The target is a bacterial stress-response A/B barrel domain-containing protein.

Target sequence: MIKHIVLLKFKANVTPHQINYVFHQLGHLKSLIPSINHFSFGENCSPEDLNKGFTHAFMMEFNDIEGRDTYLNHPEHIRIAQDVIVPLLENGLESALTLDYKAQTH

Starting nanobody sequence: QVQLQESGGGLVQAGGSLRLSCTTSGFKFGLFKLSWFRQAPGEEREFVGRIDVYRGTIRYADSVKGRFTISRDNAKNTFYLQMNSLKTEDTAVYYCAARKVFATLDYWGQGTQVTVSS

In silico complex, binder last:
């Protein structure tokens, strides 16, 4: 199972309504892209003060690398990332951090 | 629609220079990487160099460092490969390729022939 984690830092003037629109757009991809097994998102609630300025995150799960690549290359994912998400970020791509890993649990 | 078109190939003497062009369309906000590859007859495609257009960072293969330079013009739709001190082993079909930052799919041009004669 592949976990795809994305951290976001929105511009100071971005409203909660705009942020909800971002995650609604991403959530809609689950109905379009069958390889997305799970989608979750939220605002940082860590008390540790170690978020490095990132305020929100989302996570997607895939069975394998092929399913993750199908999502990445999907035209609707690219449109949302490029036209919806990046314009709302504080410093463009520097305000998006992505980490993908193969889940290991014992 | 993503489109890539190479031009500027030709015949040149060893030690000479040539500049290739790659015209791009279908990318927004500079959110892509552009690479040059080359392929000699009977060989696999070889990486030549890459520009991360959004960050402006450039990387070269060791075989061309110091001789080849990637640049772009102010229109942001054309990228160049300046090839100096050409050697006969630089003879190949040269391709530009592009990949959107958020994706893994490569788009390829049709290629342009470079022939370096001794």
């Amino acid at each position: 199972m592949i976990k795809h984690i994305v951290l976001l830092k929105f511009k100071a003037n971005v409203t909660p309504h705009q942020i909800n629109y971002v995650f609604h757009q991403l959530g809609h991809l689950k109905s379009l892209i069958p390889s997305i097994n799970h989608f979750s998102f939220g605002e940082n609630c860590s008390p540790e003060d170690l978020n490095k300025g990132f305020t929100h995150a989302f996570m997607m799960e895939f069975n394998d690398i092929e399913g993750r690549d199908t999502y990445l290359n999907h035209p609707e994912h690219i449109r949302i990332a490029q036209d919806v998400i990046v314009p709302l970020l504080e410093n463009g791509l520097e305000s998006a951090l992505t980490l993908d890993y193969k889940a290991q649990t014992h | 629609q993503v489109q890539l078109q190479e031009s500027g190939g030709g015949l040149v003497q060893a030690g000479g220079s040539l500049r290739l062009s790659c015209t791009t369309s279908g990318f927004k906000f500079g959110l892509f990487k552009l690479s040059w590859f080359r392929q000699a007859p009977g060989e696999e495609r070889e990486f030549v160099g890459r520009i991360d257009v959004y960050r402006g960072t450039i990387r070269y293969a060791d075989s061309v460092k110091g001789r080849f330079t990637i640049s772009r013009d102010n229109a942001k739709n054309t990228f160049y490969l300046q090839m100096n001190s050409l050697k006969t082993e630089d003879t190949a079909v040269y391709y530009c390729a592009a990949r959107k930052v958020f994706a893994t799919l490569d788009y390829w041009g049709q290629g342009t022939q470079v022939t370096v004669s001794s």

All structures and outcomes here are computed predictions, not measurements.

Step 1. When A103G is introduced into the starting nanobody, the first reference, predicted binding is greatly weakened. A103, in the binder's CDR3 loop, rests against target I78, whereas the variant has no reliable bound position. Glycine removes a methyl group and frees the backbone, and either could unsettle the loop.

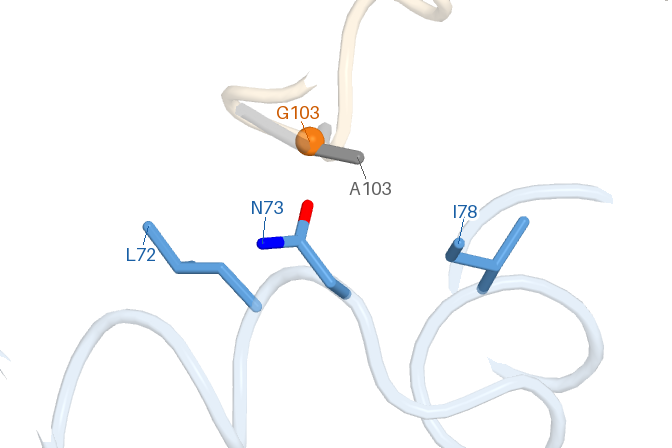
A103G is shown with the old side chain in gray, the new residue in orange and target L72, N73 and I78 in blue. Dashes in these pictures mark polar contacts in a single prediction; the text goes by what most predictions agree on, which may be fewer bonds.

Step 2. Once R55W+F102V+L105Q is made, the binder is expected to grip far more loosely than the reference. In the reference, R55 in CDR2 forms a salt bridge with target E94, F102 lies against target H77, A81 and Q82, and the L105 backbone hydrogen-bonds to target N73. The variant cannot be placed with confidence, and no single substitution can be blamed.

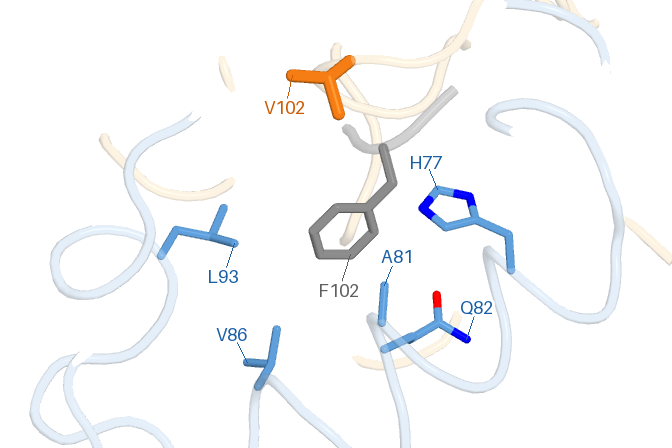
F102V is overlaid on the earlier design's pose, near target H77, A81 and Q82.

Step 3. The F102Y+A103G variant shows much poorer predicted binding. Its placement is uncertain, so the packing of these neighbors along the target helix cannot be traced. A103G is harmful alone, which leaves the effect of tyrosine's added hydroxyl unknown.

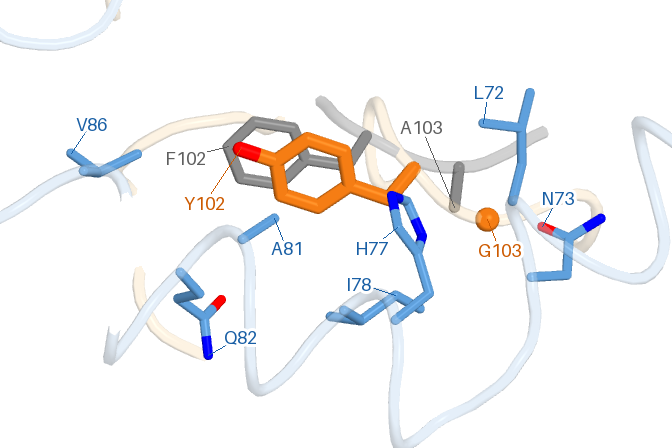
F102Y+A103G is overlaid on the earlier design's pose, near target H77, I78, A81 and Q82.

Step 4. With F29Y+L31M in CDR1, modelled binding rises. Y29 keeps a ring against target Q82 and adds a hydrogen bond to target D83, while M31 stays on Q82 and trades target L93 for V86. Either the hydroxyl or the more flexible methionine could be helping. This variant becomes the reference.

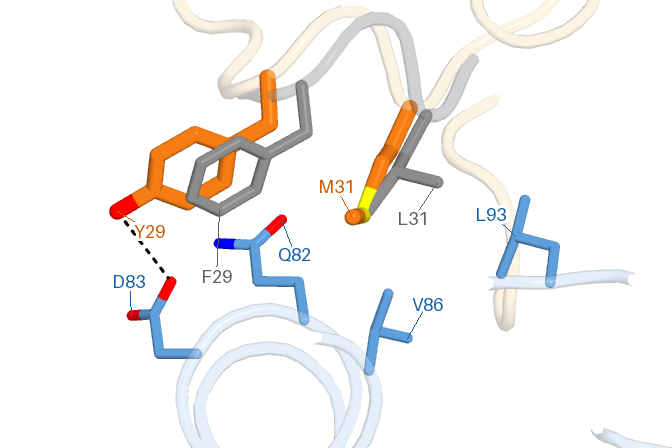
F29Y+L31M is shown with target Q82, D83, V86 and L93.

Step 5. For Y29Q+A103G+T104R, predicted binding deteriorates sharply. In the reference, Y29 engages target Q82 and D83, A103 now leans on target N73, and T104 hydrogen-bonds to N73 through both backbone and side chain. No dependable complex emerges for the variant, and the glycine alone might account for that.

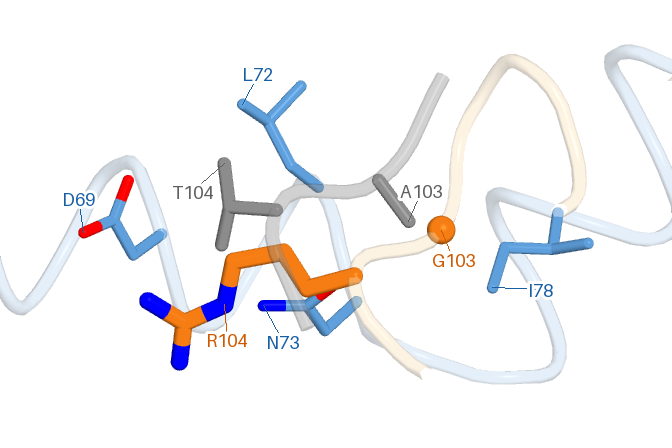
A103G+T104R is shown with target D69, N73 and I78.

Step 6. For M31L+A103G, the modelled interface binds far worse. L31 returns from target V86 to L93, and G103 only grazes target L72 and N73, although binder L105 gains packing against N73. Given step 1, the missing alanine methyl is the likelier cause.

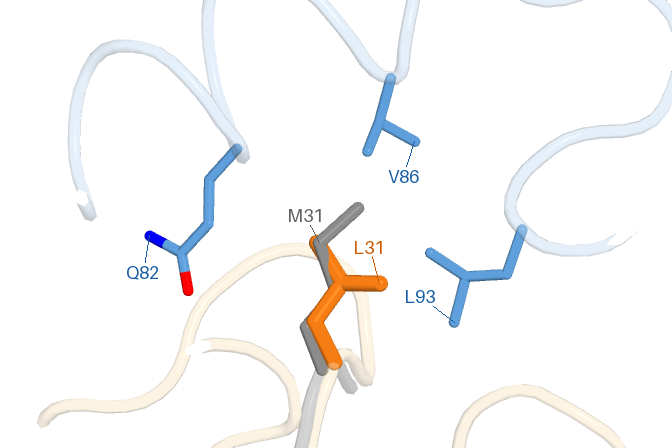
M31L is shown with target Q82, V86 and L93.

Step 7. When M31L+R55Y+I58T is introduced, predicted binding is improved. L31 again swaps target V86 for L93. Y55 gives up arginine's salt bridge to lie against target L93 and E94, while position 58 in CDR2 makes no lasting contact before or after. An aromatic face may suit this patch better than a charge, but no substitution is isolated. All three pass into the new reference.

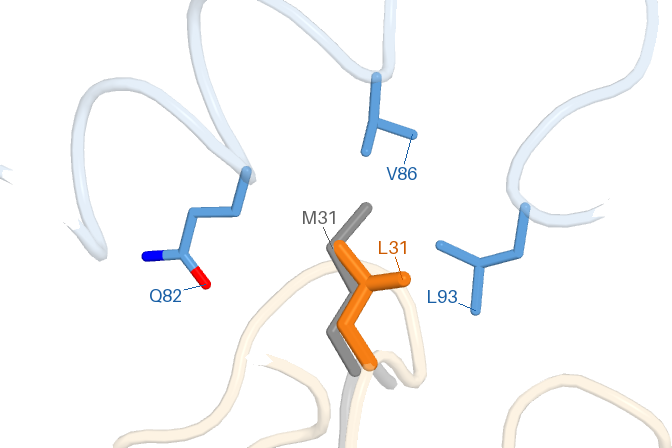
M31L is shown beside target Q82, V86 and L93.

Step 8. Once Y55M+A103S+T104V is made, the expected grip is far looser. M55 touches target E94 but not L93, and binder Y54 loses its hydrogen bond to the L93 backbone. S103 shifts from target N73 to I78, and V104, lacking a hydroxyl, keeps only the backbone bond to N73. New packing by V104 on target D69 and L31 on target V86 apparently cannot compensate.

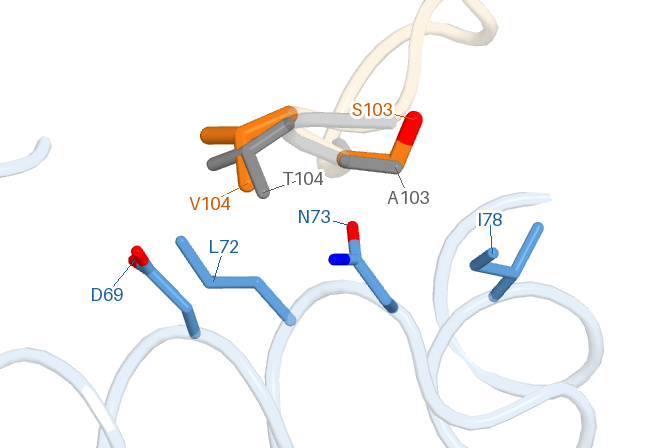
A103S+T104V is shown with target D69, N73 and I78.

Step 9. The Y55F+F102W+T104L variant shows much poorer computed binding. In the reference, F102 nestles among target A81, Q82, V86 and L93, where tryptophan may be too large. Leucine also cannot reproduce the T104 side-chain bond to target N73. With no trustworthy pose for the variant, both explanations remain tentative.

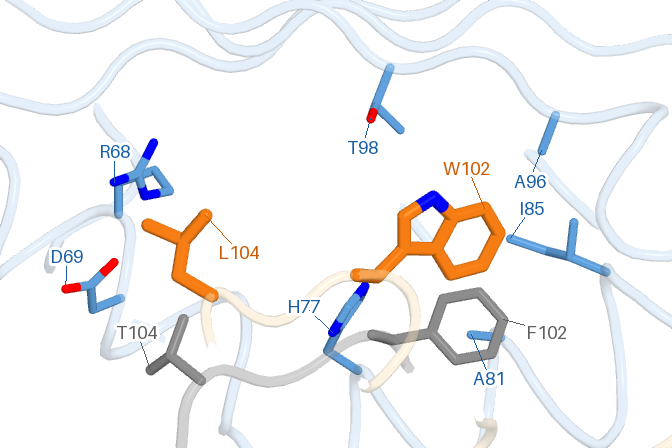
F102W+T104L is shown with target residues including D69, H77, A81 and I85.

Step 10. With K100N in CDR3, modelled binding rises. Asparagine keeps lysine's contact with target I78 and adds a hydrogen bond to target Q82. Nearby, binder L105 gains packing on target N73, and binder V101 leaves target L93. The short amide seems a better partner for glutamine than the long, charged lysine. This variant becomes the reference.

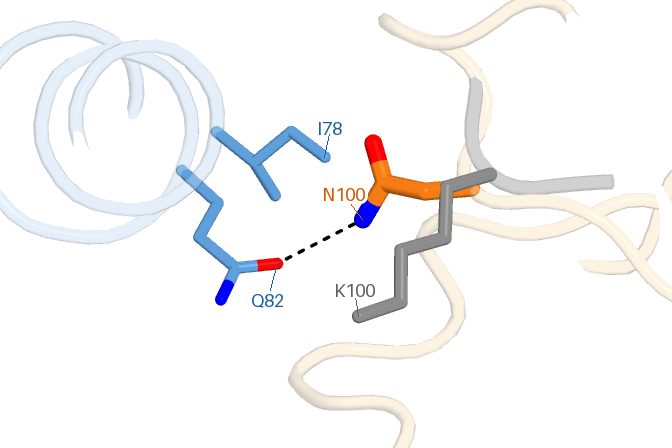
K100N is shown with target I78 and Q82.

Step 11. For Y55R+F102L+L105P, predicted binding deteriorates sharply. R55 regains the salt bridge to target E94, but loses the L93 contact and the hydrogen bond that Y55 now makes to E94. L102 no longer reaches target V86 or L93. Proline has no backbone NH, so position 105 loses its bond to target N73, and binder A103 also leaves N73. Any of these losses could contribute.

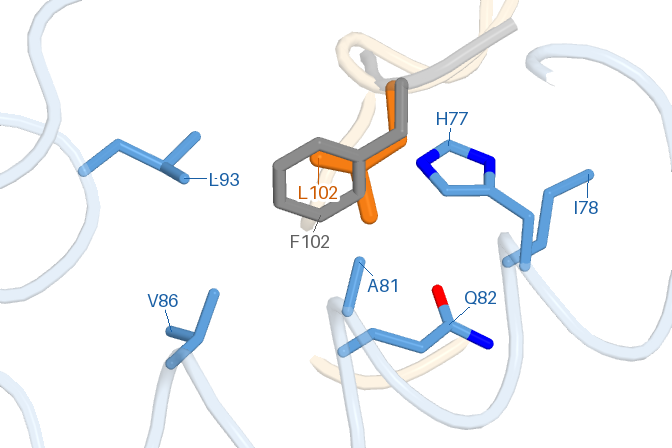
F102L is shown with target A81, Q82, V86 and L93.

Step 12. For Y29N, the modelled interface binds far worse. In this reference Y29 lies against target Q82 without its earlier bond to D83, and the variant finds no convincing position. This suggests that the ring's broad surface matters, and that a small polar group cannot replace it.

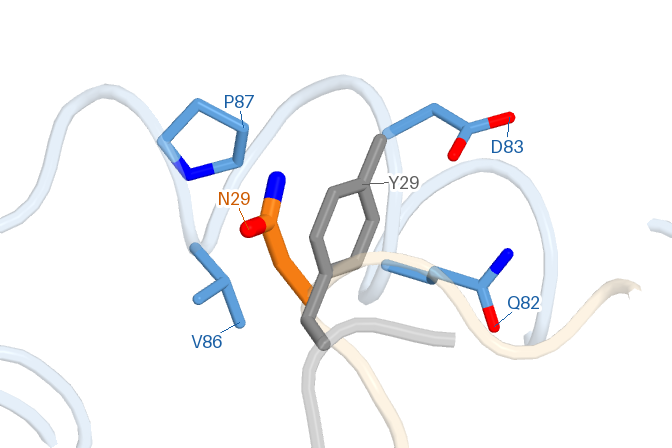
Y29N is shown with target Q82, D83, V86 and P87.

Step 13. When Y29F+Y55V+N100V is introduced, predicted binding is greatly weakened. Neither F29 nor V55 stays in contact, and V100 merely brushes target I78 and Q82, though binder V101 regains target L93. Valine is probably too short at 55, and it cannot supply the side-chain hydrogen bond at 100.

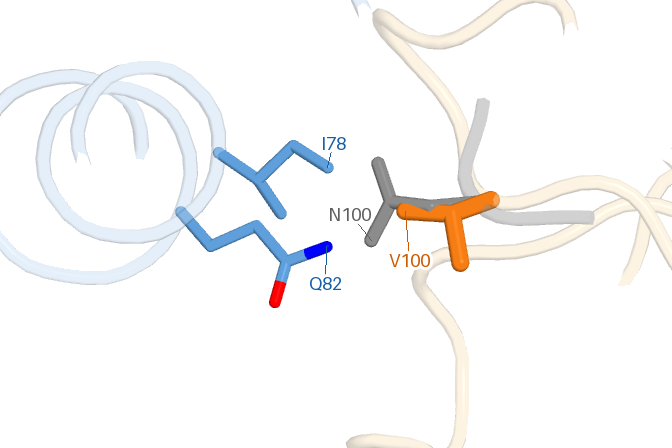
N100V is shown with target I78 and Q82.

Step 14. Once Y29V+L31K+Y55L is made, the binder is expected to hold far more loosely. V29 leaves target Q82, K31 only skims it, and L55 scarcely reaches target E94. Binder K28 also loses its salt bridge to target D83. V101 picks up target L93, but the losses across CDR1 and CDR2 appear to outweigh this.

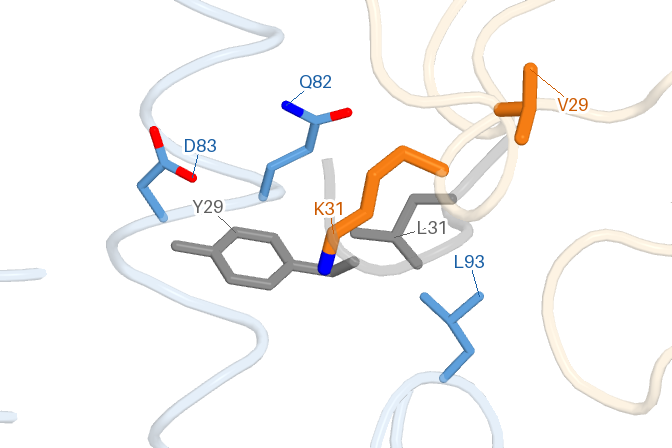
Y29V+L31K is shown with target Q82, D83 and L93.

Step 15. The A103Y variant shows much poorer predicted binding. Alanine sits against target N73, while the tyrosine variant has no well-defined bound arrangement. Since glycine also fares badly, this spot seems to need a side chain but to have room for only a small one.

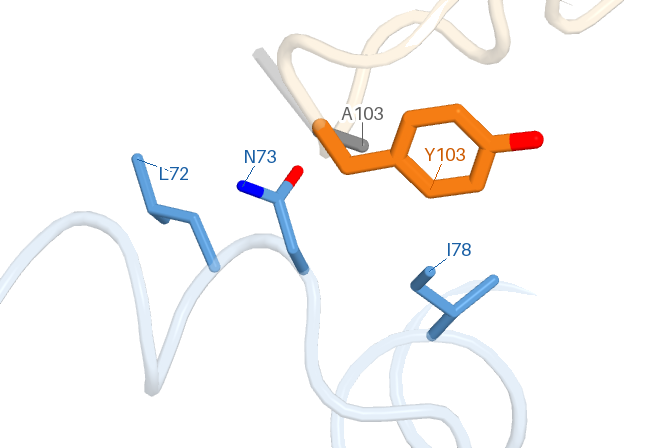
A103Y is shown with target L72, N73 and I78.

Step 16. With F102Y+L105Y, modelled binding drops steeply. In the reference, F102 occupies a largely nonpolar patch and L105 lies against target N73. A buried hydroxyl at 102 or extra bulk at 105 could be costly, but the variant's placement is too uncertain to tell.

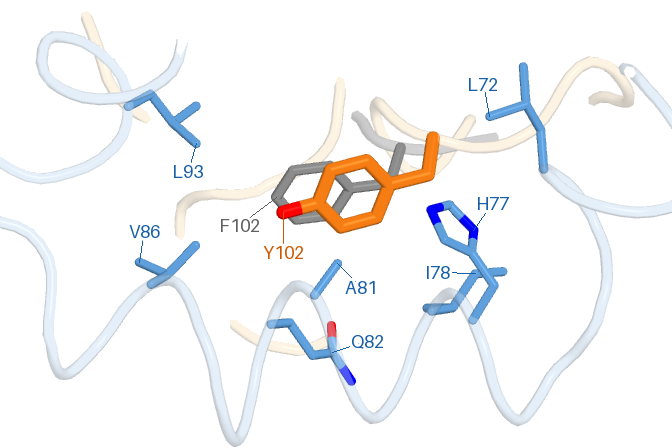
F102Y is overlaid on the earlier design's pose, near target A81, Q82, V86 and L93.

Step 17. For T104H, predicted binding deteriorates sharply. Like valine in step 8, histidine gains contact with target D69 and keeps the backbone bond to target N73, but loses the side-chain bond. Here the substitution stands alone, pointing to threonine's well-placed hydroxyl as the likely requirement.

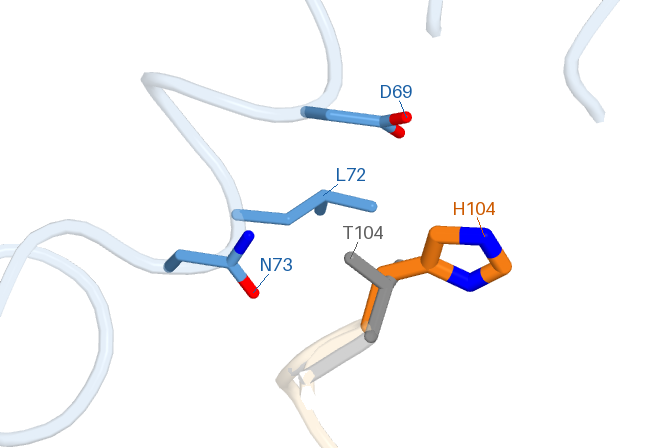
T104H is shown with target D69, L72 and N73.

The best design is the reference from step 10, which differs from the start by F29Y+R55Y+I58T+K100N. It is predicted to bind far better than the start, with a confidently modelled interface.

Final sequence: QVQLQESGGGLVQAGGSLRLSCTTSGFKYGLFKLSWFRQAPGEEREFVGRIDVYYGTTRYADSVKGRFTISRDNAKNTFYLQMNSLKTEDTAVYYCAARNVFATLDYWGQGTQVTVSS

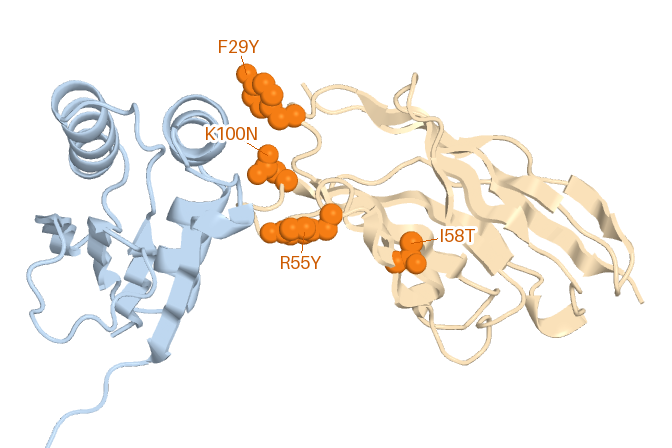
The final complex is shown with the target in pale blue, the binder in pale orange and the side chains that differ from the start as orange spheres.

Against this target, the predictions favor a closely fitted CDR3. That means phenylalanine at 102 against target A81, Q82, V86 and L93, a small alanine at 103, and an amide at 100 to hydrogen-bond with target Q82. Target N73 is held by the T104 hydroxyl and the backbones of 104 and 105.

In the other loops, they favor an aromatic ring at 29 on target Q82, a nonpolar leucine or methionine at 31, and tyrosine at 55 over target L93 and E94. The best design also keeps the K28 salt bridge to target D83 and the Y54 hydrogen bond to the target L93 backbone.

The clearest choices to avoid are glycine or tyrosine at 103, asparagine at 29 and histidine at 104, each predicted to be very costly alone. Every replacement of F102 or L105, lysine at 31 and each aliphatic residue tried at 55 also fares badly, but only alongside other substitutions, so those warnings are less certain.